Designing a nanobody against a DUF1617 family protein

How does a nanobody grip a surface where charged, polar and greasy side chains lie side by side? The target, a DUF1617 family protein or possibly one domain of it, presents such a surface on its helices, next to a short strand with backbone groups available for hydrogen bonding. A binder has to cover the nonpolar patches while finding partners for the polar groups it takes out of water.

The target sequence is: MKKQLKNSEMVVMVQNLRPLLQLRNKIGYIAARNFRMLSTALTEYEAFKHDLINKYGEPDKDESGNETGTISIKVGSPNFKAFCDELAPFNEMEHEVELMTAKYEDTIGCLSGEEILLLDWMLED

The starting nanobody sequence is: QLQLVESGGGLVQAGGSMRLSCAASRNIADEIVGWHRQAPGKQRELVAKIAGDRTYYADSVKGRFTISRDNTKNTVYLQMNSLKVEDTAVYYCAALEFGSTEIYWGQGTQVTVSS

Predicted structure:
Amino acid sequence: MKKQLKNSEMVVMVQNLRPLLQLRNKIGYIAARNFRMLSTALTEYEAFKHDLINKYGEPDKDESGNETGTISIKVGSPNFKAFCDELAPFNEMEHEVELMTAKYEDTIGCLSGEEILLLDWMLED
Amino acid sequence: QLQLVESGGGLVQAGGSMRLSCAASRNIADEIVGWHRQAPGKQRELVAKIAGDRTYYADSVKGRFTISRDNTKNTVYLQMNSLKVEDTAVYYCAALEFGSTEIYWGQGTQVTVSS
Repeated sequence: MKKQLKNSEMVVMVQNLRPLLQLRNKIGYIAARNFRMLSTALTEYEAFKHDLINKYGEPDKDESGNETGTISIKVGSPNFKAFCDELAPFNEMEHEVELMTAKYEDTIGCLSGEEILLLDWMLED
Repeated sequence: QLQLVESGGGLVQAGGSMRLSCAASRNIADEIVGWHRQAPGKQRELVAKIAGDRTYYADSVKGRFTISRDNTKNTVYLQMNSLKVEDTAVYYCAALEFGSTEIYWGQGTQVTVSS
């Protein structure tokens, strides 16, 4: 199934697929294939985001003021706005992505109702 | 929580080779992993980055350095050939999980290139 997808949409789809990558069944297989297709399409977008986080991010600190080993961008800060402004033109760019579908019946005993709703885009009767 | 540990640094003569390793505490096959370096008194700069099957290099190291990934060992490598004194720095690896806005960094490994 071929779909036209925005980078911003594919980011959410990847996030929703990640918990399924641990499954050792047909759903896990389809999730892994779709994750690969979406990740391939997102490669340059995510690589650019990596650069922007390094540009605008600050070391995270614990309650004692020690660095935790991560950097992030504080929401509501001027750096967060600058990050969002630089990323915004790329969020709406579309890619054609070929995705595998699964049947709803294959999710029985495997996915929760919430997971089924989040993954409806890859499910068919 | 992802933990990254760099290793493989040390002293090497100019023209020599060295391989750095970035060992991860879990599977990082689907993450953006970069090598950065910081020389004394200078800003940290990107050296190389691997995203899926794609690789990216700073102009200063293109043709001399190669980034690679071994997913069976949760490790990203930086092969450094034809080393120059200017390559002397602390080398850090950094990982970004797809869809995230948080980068994990290692503690770094010192590379010293002598003439």

Residues are numbered sequentially along each chain, not by an antibody scheme, and CDR1, CDR2 and CDR3 are the nanobody's variable loops. Every structure and outcome here is computed, with no experiment behind it. Each candidate is made from the running best and compared with it, beginning with the starting design.

The first candidate is G34N. Binder Gly34, in CDR1, only grazes target His50. If the binder is given G34N, it will likely bind the target worse. The variant has no reliable modelled position, so its contacts are unknown, but there may be too little room beside the helix for asparagine. Glycine stays.

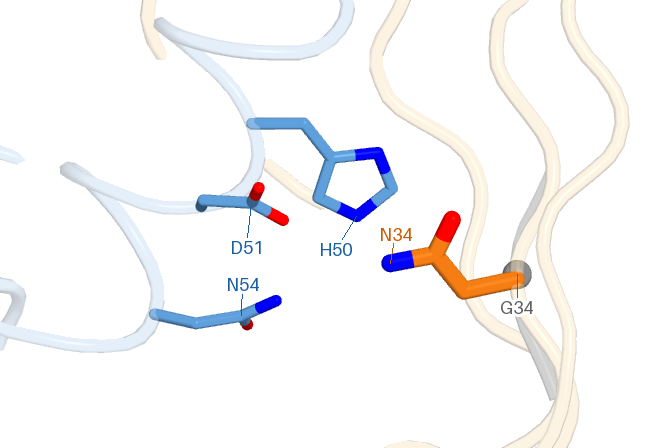
G34N is shown near target His50, Asp51 and Asn54, with the old side chain gray, the new one orange and target residues blue. Dashes in these pictures mark polar contacts in a single prediction; only those that persist from model to model count as bonds in the text.

Next comes G99V in CDR3, where the backbone of binder Gly99 hydrogen-bonds to target Gln15 and Glu46. The prediction for G99V is a large regression from the running best. No dependable arrangement of the complex emerges. Glycine fits tight spaces and adopts backbone angles that other residues resist, and either property could be what allows these bonds. The change is dropped.

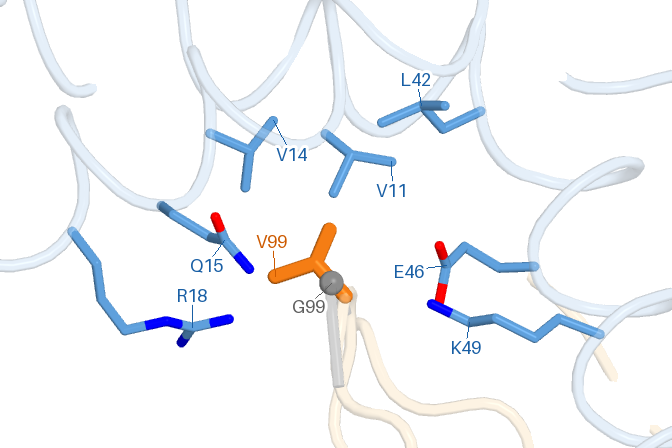
G99V is shown among target residues including Gln15, Arg18, Leu42 and Glu46.

I32G removes the side chain of binder Ile32, in CDR1, which rests against target Glu46 and His50. If the binder takes on I32G, its engagement with the target will likely be severely impaired. The binder can no longer be placed with confidence. Glycine probably leaves a gap against the helix and loosens the loop, and it is not kept.

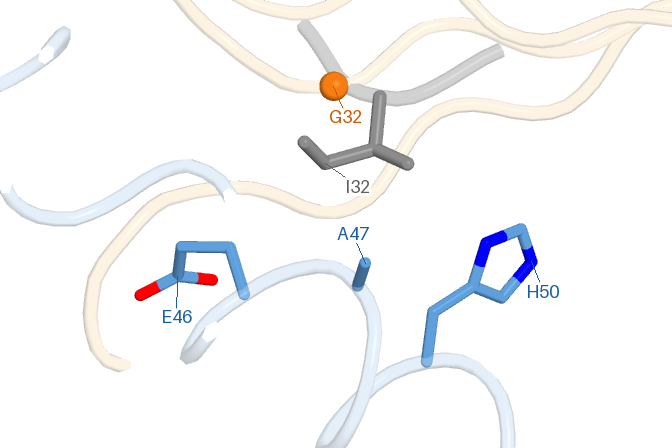
I32G is shown beside target Glu46, Ala47 and His50.

I32L keeps the size of that same side chain, which lies on target Glu46 and His50, but moves its branch one carbon outward. Applied to this binder, I32L is predicted to be detrimental to binding. Its placement is too uncertain to read contacts from. Since leucine and isoleucine are similarly greasy, shape appears to matter here, and the running best stands.

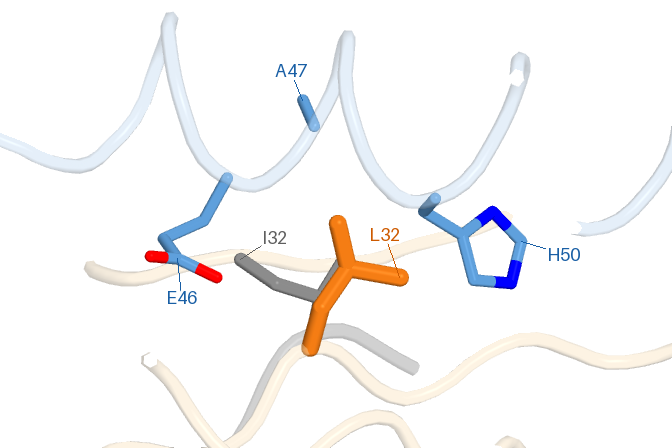
I32L is shown beside target Glu46, Ala47 and His50.

In CDR2, A51Q lengthens binder Ala51, which just brushes target Thr43. When A51Q is introduced into the running best, predicted binding is left essentially unchanged. The glutamine hydrogen-bonds to the backbone of target Thr43 and lies against that residue and Ala47. Elsewhere, binder Glu31 gains a salt bridge to target Arg18, but hydrogen bonds are lost from binder His36 to target Asn54 and from binder Lys49 to target Ala47. Gains and losses may cancel, and alanine is retained.

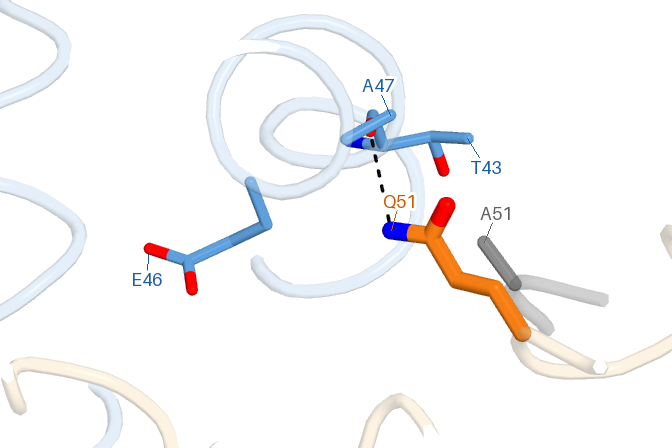
A51Q is shown with target Thr43, Glu46 and Ala47.

G99H puts a polar ring at binder Gly99, whose backbone bonds to target Gln15 and Glu46. With G99H included, the binder is expected to underperform the running best by a wide margin. It finds no well-defined position on the target. Histidine and valine differ chemically yet fare alike, which suggests that this spot has little tolerance for a side chain. Gly99 remains.

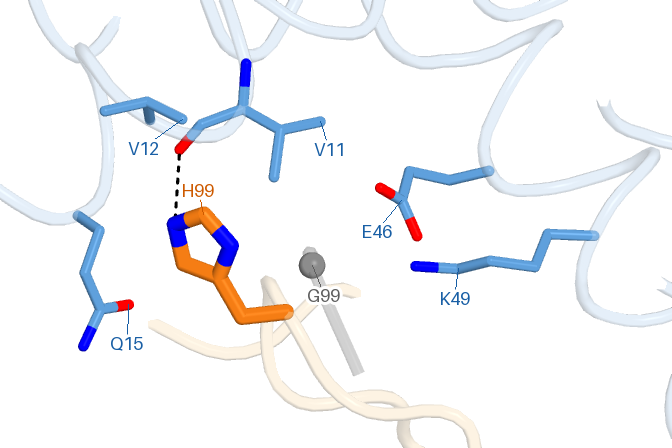
G99H is shown with target Val11, Val12, Gln15, Glu46 and Lys49.

L96W enlarges binder Leu96, a CDR3 residue nestled against target Lys49, His50 and Ile53. Given L96W, the binder will likely bind the target far worse. The modelled complex is too uncertain to interpret. Tryptophan's rigid double ring plausibly overfills a space that leucine fits, and the candidate is set aside.

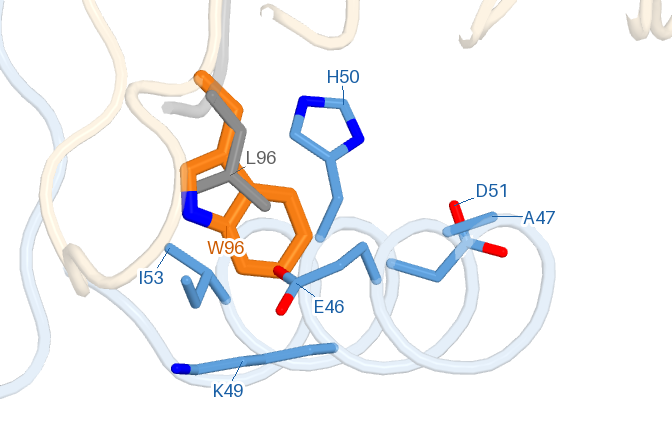
L96W is shown among target residues including Lys49, His50 and Ile53.

S100I alters binder Ser100 in CDR3, which hydrogen-bonds through its backbone to target Lys49. The computed result is a steep regression from the running best. No trustworthy binding geometry remains. Although the original bond uses the backbone, a bulky branched side chain could distort the loop that presents it. Serine is kept.

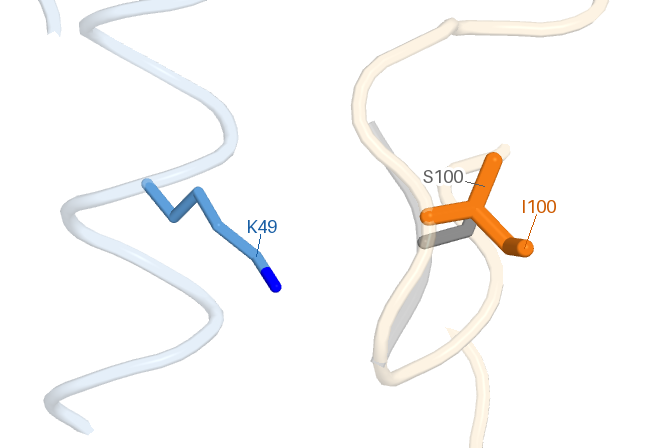
S100I is shown next to target Lys49.

T101H changes the neighboring CDR3 residue, Thr101, which makes only glancing contact with target Ile53, Ile71, Ser72, Ile73 and Phe83. If the binder takes on T101H, its engagement will likely be greatly impaired. The histidine's contacts cannot be assigned reliably. Light contact with so many neighbors may signal an enclosed space with no room for a ring, and threonine stays.

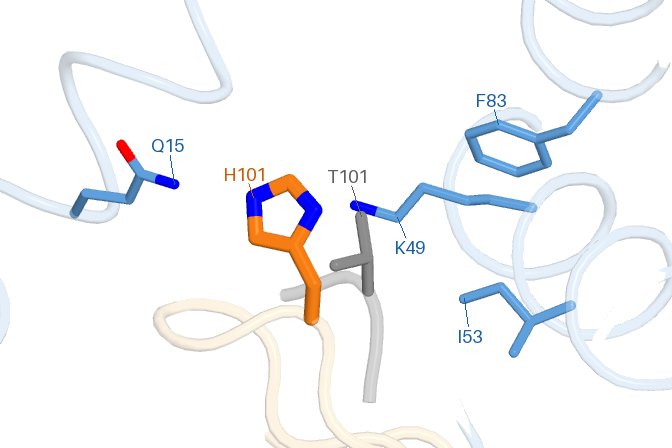
T101H, laid onto the earlier design's pose, is shown with target Gln15, Lys49, Ile53 and Phe83.

Back in CDR1, E31F replaces binder Glu31, which has no persistent contact with the target. Applied to this binder, E31F is predicted to be beneficial for binding. Phenylalanine makes no lasting contact either, so the contacts do not explain the gain, though an effect on the loop's conformation is possible. E31F is carried forward in the new running best.

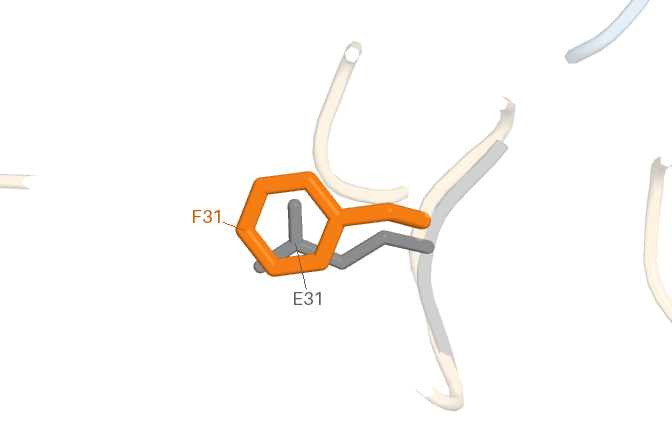
E31F is shown with no target residue close enough to be drawn.

I32V trims one carbon from binder Ile32, which in this running best touches target Glu46, Ala47 and His50. When I32V is introduced, predicted binding is greatly improved. Valine touches the same residues, so the explanation probably lies in finer fit. Taken with glycine and leucine, both tried before E31F, the result suggests a preference for a compact side chain that branches next to the backbone. The running best now carries E31F+I32V.

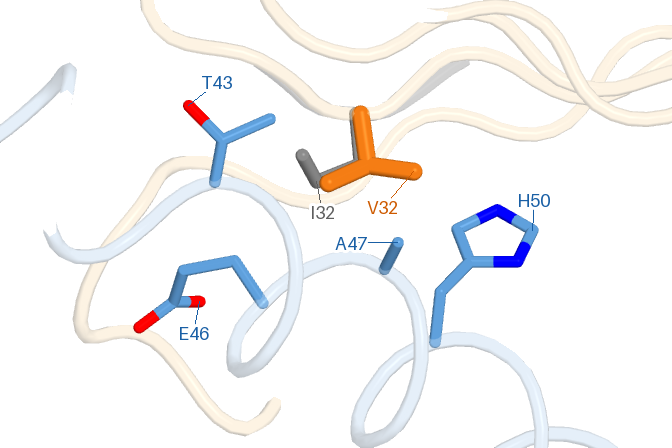
I32V is shown with target Thr43, Glu46, Ala47 and His50.

L96Y returns to binder Leu96, still seated against target Lys49, His50 and Ile53. With L96Y included, the binder is expected to fall far short of the running best. Tyrosine keeps those neighbors and adds packing and a hydrogen bond with target Glu46. However, binder Val32 loses its packing against target Ala47, and binder Lys49 loses its packing against target Ala47 and His50. As with tryptophan, a large ring may disturb the surrounding fit, a cost that a new hydrogen bond need not repay. Leucine stays.

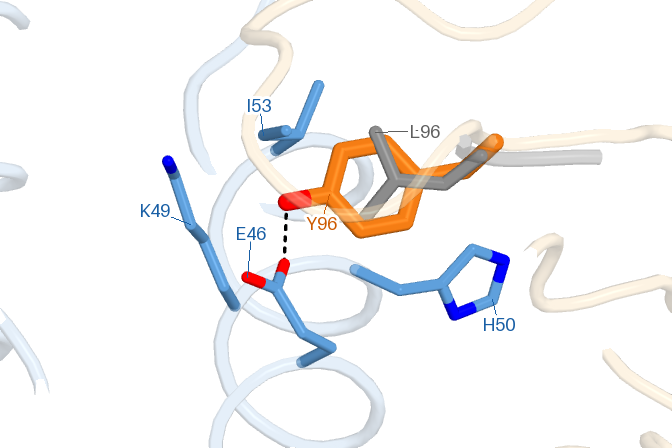
L96Y is shown with target Glu46, Lys49, His50 and Ile53.

E97Y removes the charge of binder Glu97, a CDR3 residue that lies against target Arg18 and forms a salt bridge with it. If the binder is given E97Y, it will likely bind the target worse. Tyrosine still touches the arginine and hydrogen-bonds to it, but the salt bridge is gone, as is another from binder Asp30 to the same arginine. A neutral hydrogen bond seems a poor substitute for charge pairing, and the change is dropped.

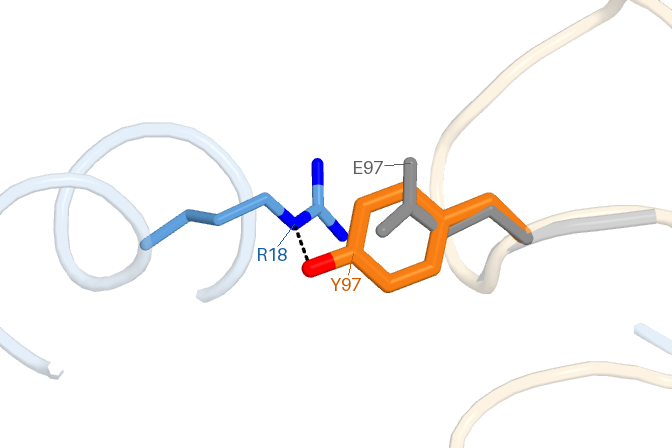
E97Y is shown beside target Arg18.

I103T makes binder Ile103, in CDR3, smaller and more polar. The isoleucine covers target His50 and Ile53 while its backbone pairs with that of target Ile71. The prediction is a regression from the running best. Threonine keeps the backbone bond and the Ile53 contact but no longer reaches His50, which also loses its packing with binder Lys49 and its hydrogen bond to binder Ala94. A hydroxyl is probably ill suited to this greasy patch, so isoleucine remains.

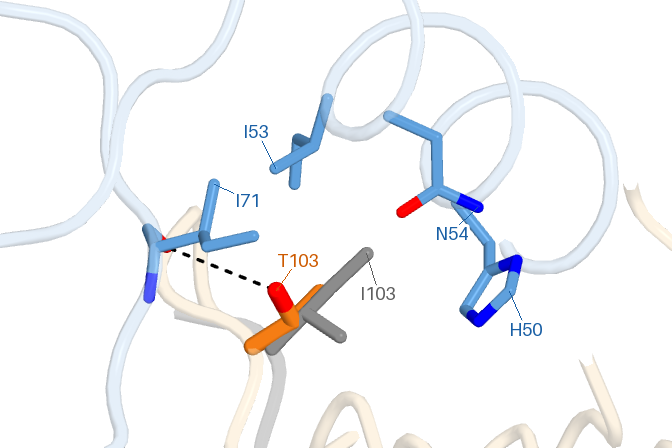
I103T is shown with target His50, Ile53, Asn54 and Ile71.

E97L puts a hydrocarbon side chain in place of binder Glu97, the salt-bridge partner of target Arg18. If the binder takes on E97L, its engagement will likely be impaired. Leucine leans on the arginine but cannot pair with its charge. Both neutral replacements keep contact and still lose ground, which points to the negative charge as the useful feature. Glutamate is retained.

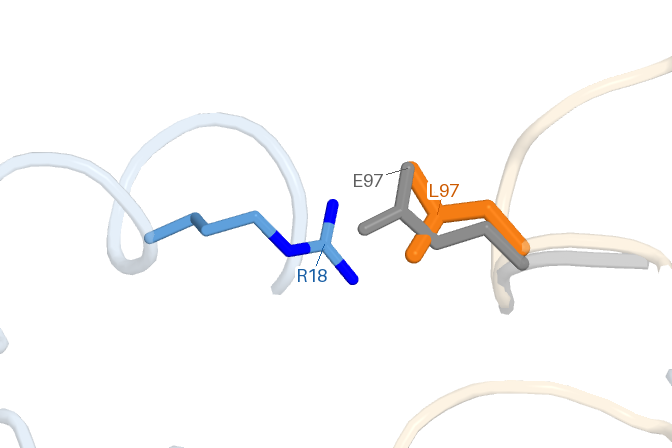
E97L is shown beside target Arg18.

I103V shortens binder Ile103, which lies on target His50 and Ile53, without adding polarity. Applied to this binder, I103V is predicted to be neutral for binding. Like threonine, valine loses target His50 while keeping Ile53 and the backbone bond to Ile71. Binder Trp105 also gains packing and a hydrogen bond with target Asn54, which may compensate. Because valine and threonine are so close in shape, nonpolar character appears to matter more here than length. The running best is unchanged.

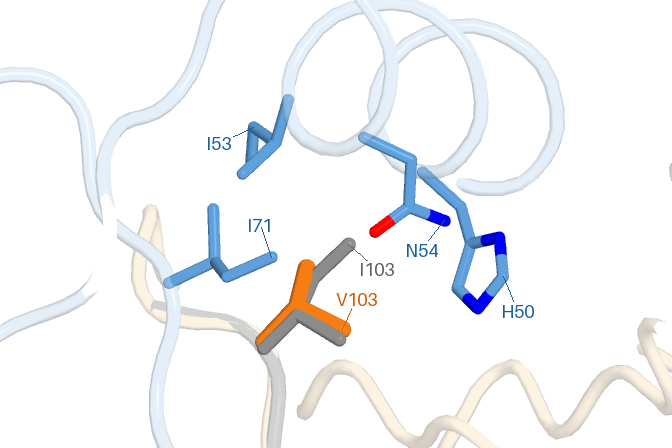
I103V is shown with target His50, Ile53, Asn54 and Ile71.

E102N shortens and neutralizes binder Glu102 in CDR3. The glutamate hydrogen-bonds to target Thr70 and rests against Thr70 and Ser72, but sits near the like charge of target Asp60. With E102N included, the binder is expected to track the running best closely. Asparagine only skims target Ile71 and Ser72, so relief from repulsion may offset the lost contacts. The change is not adopted.

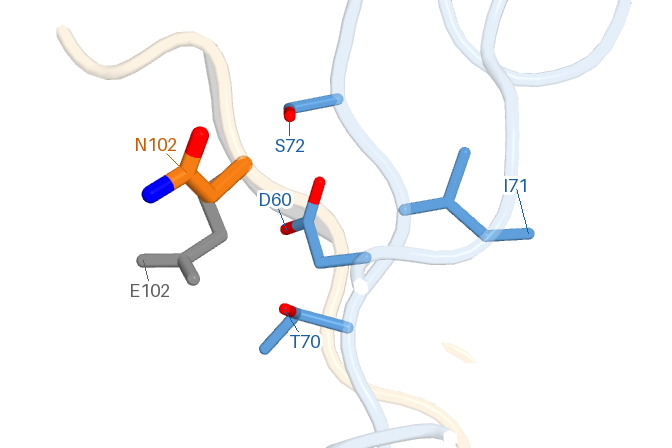
E102N is shown with target Asp60, Thr70, Ile71 and Ser72.

The best design overall carries E31F+I32V. It is predicted to bind far better than the starting nanobody, and its interface is modelled with confidence.

Its sequence is: QLQLVESGGGLVQAGGSMRLSCAASRNIADFVVGWHRQAPGKQRELVAKIAGDRTYYADSVKGRFTISRDNTKNTVYLQMNSLKVEDTAVYYCAALEFGSTEIYWGQGTQVTVSS

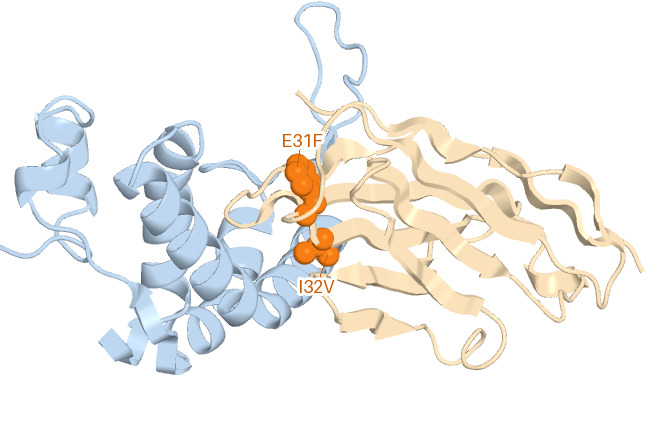
The whole final complex is shown with the target pale blue, the binder pale orange and the side chains that differ from the start as orange spheres.

The predictions favor a binder whose CDR3 spans the target's helices and its strand. That loop does best with leucine at position 96 against target Lys49, His50 and Ile53, a negative charge at 97 facing target Arg18, and the small residues Gly99, Ser100 and Thr101. Position 103 suits nonpolar isoleucine or valine, with its backbone paired to target Ile71. In CDR1, the predictions favor compact valine at 32 and, for reasons the contacts leave open, phenylalanine at 31. The modelled interface also includes packing by binder Phe98 and salt bridges from binder Asp30, Lys49 and Arg54 to target Arg18, Asp51 and Glu44 respectively, though no candidate varies these residues.

Binder positions 51 and 102 accept the substitutions tried without predicted benefit. The predictions disfavor aromatic rings at 96, the larger side chains tried at 34 and 99 through 101, glycine or leucine at 32, loss of charge at 97 and a hydroxyl at 103. Against these helices, they favor a close fit from modestly sized side chains, with the charge pairing and backbone hydrogen bonds left intact.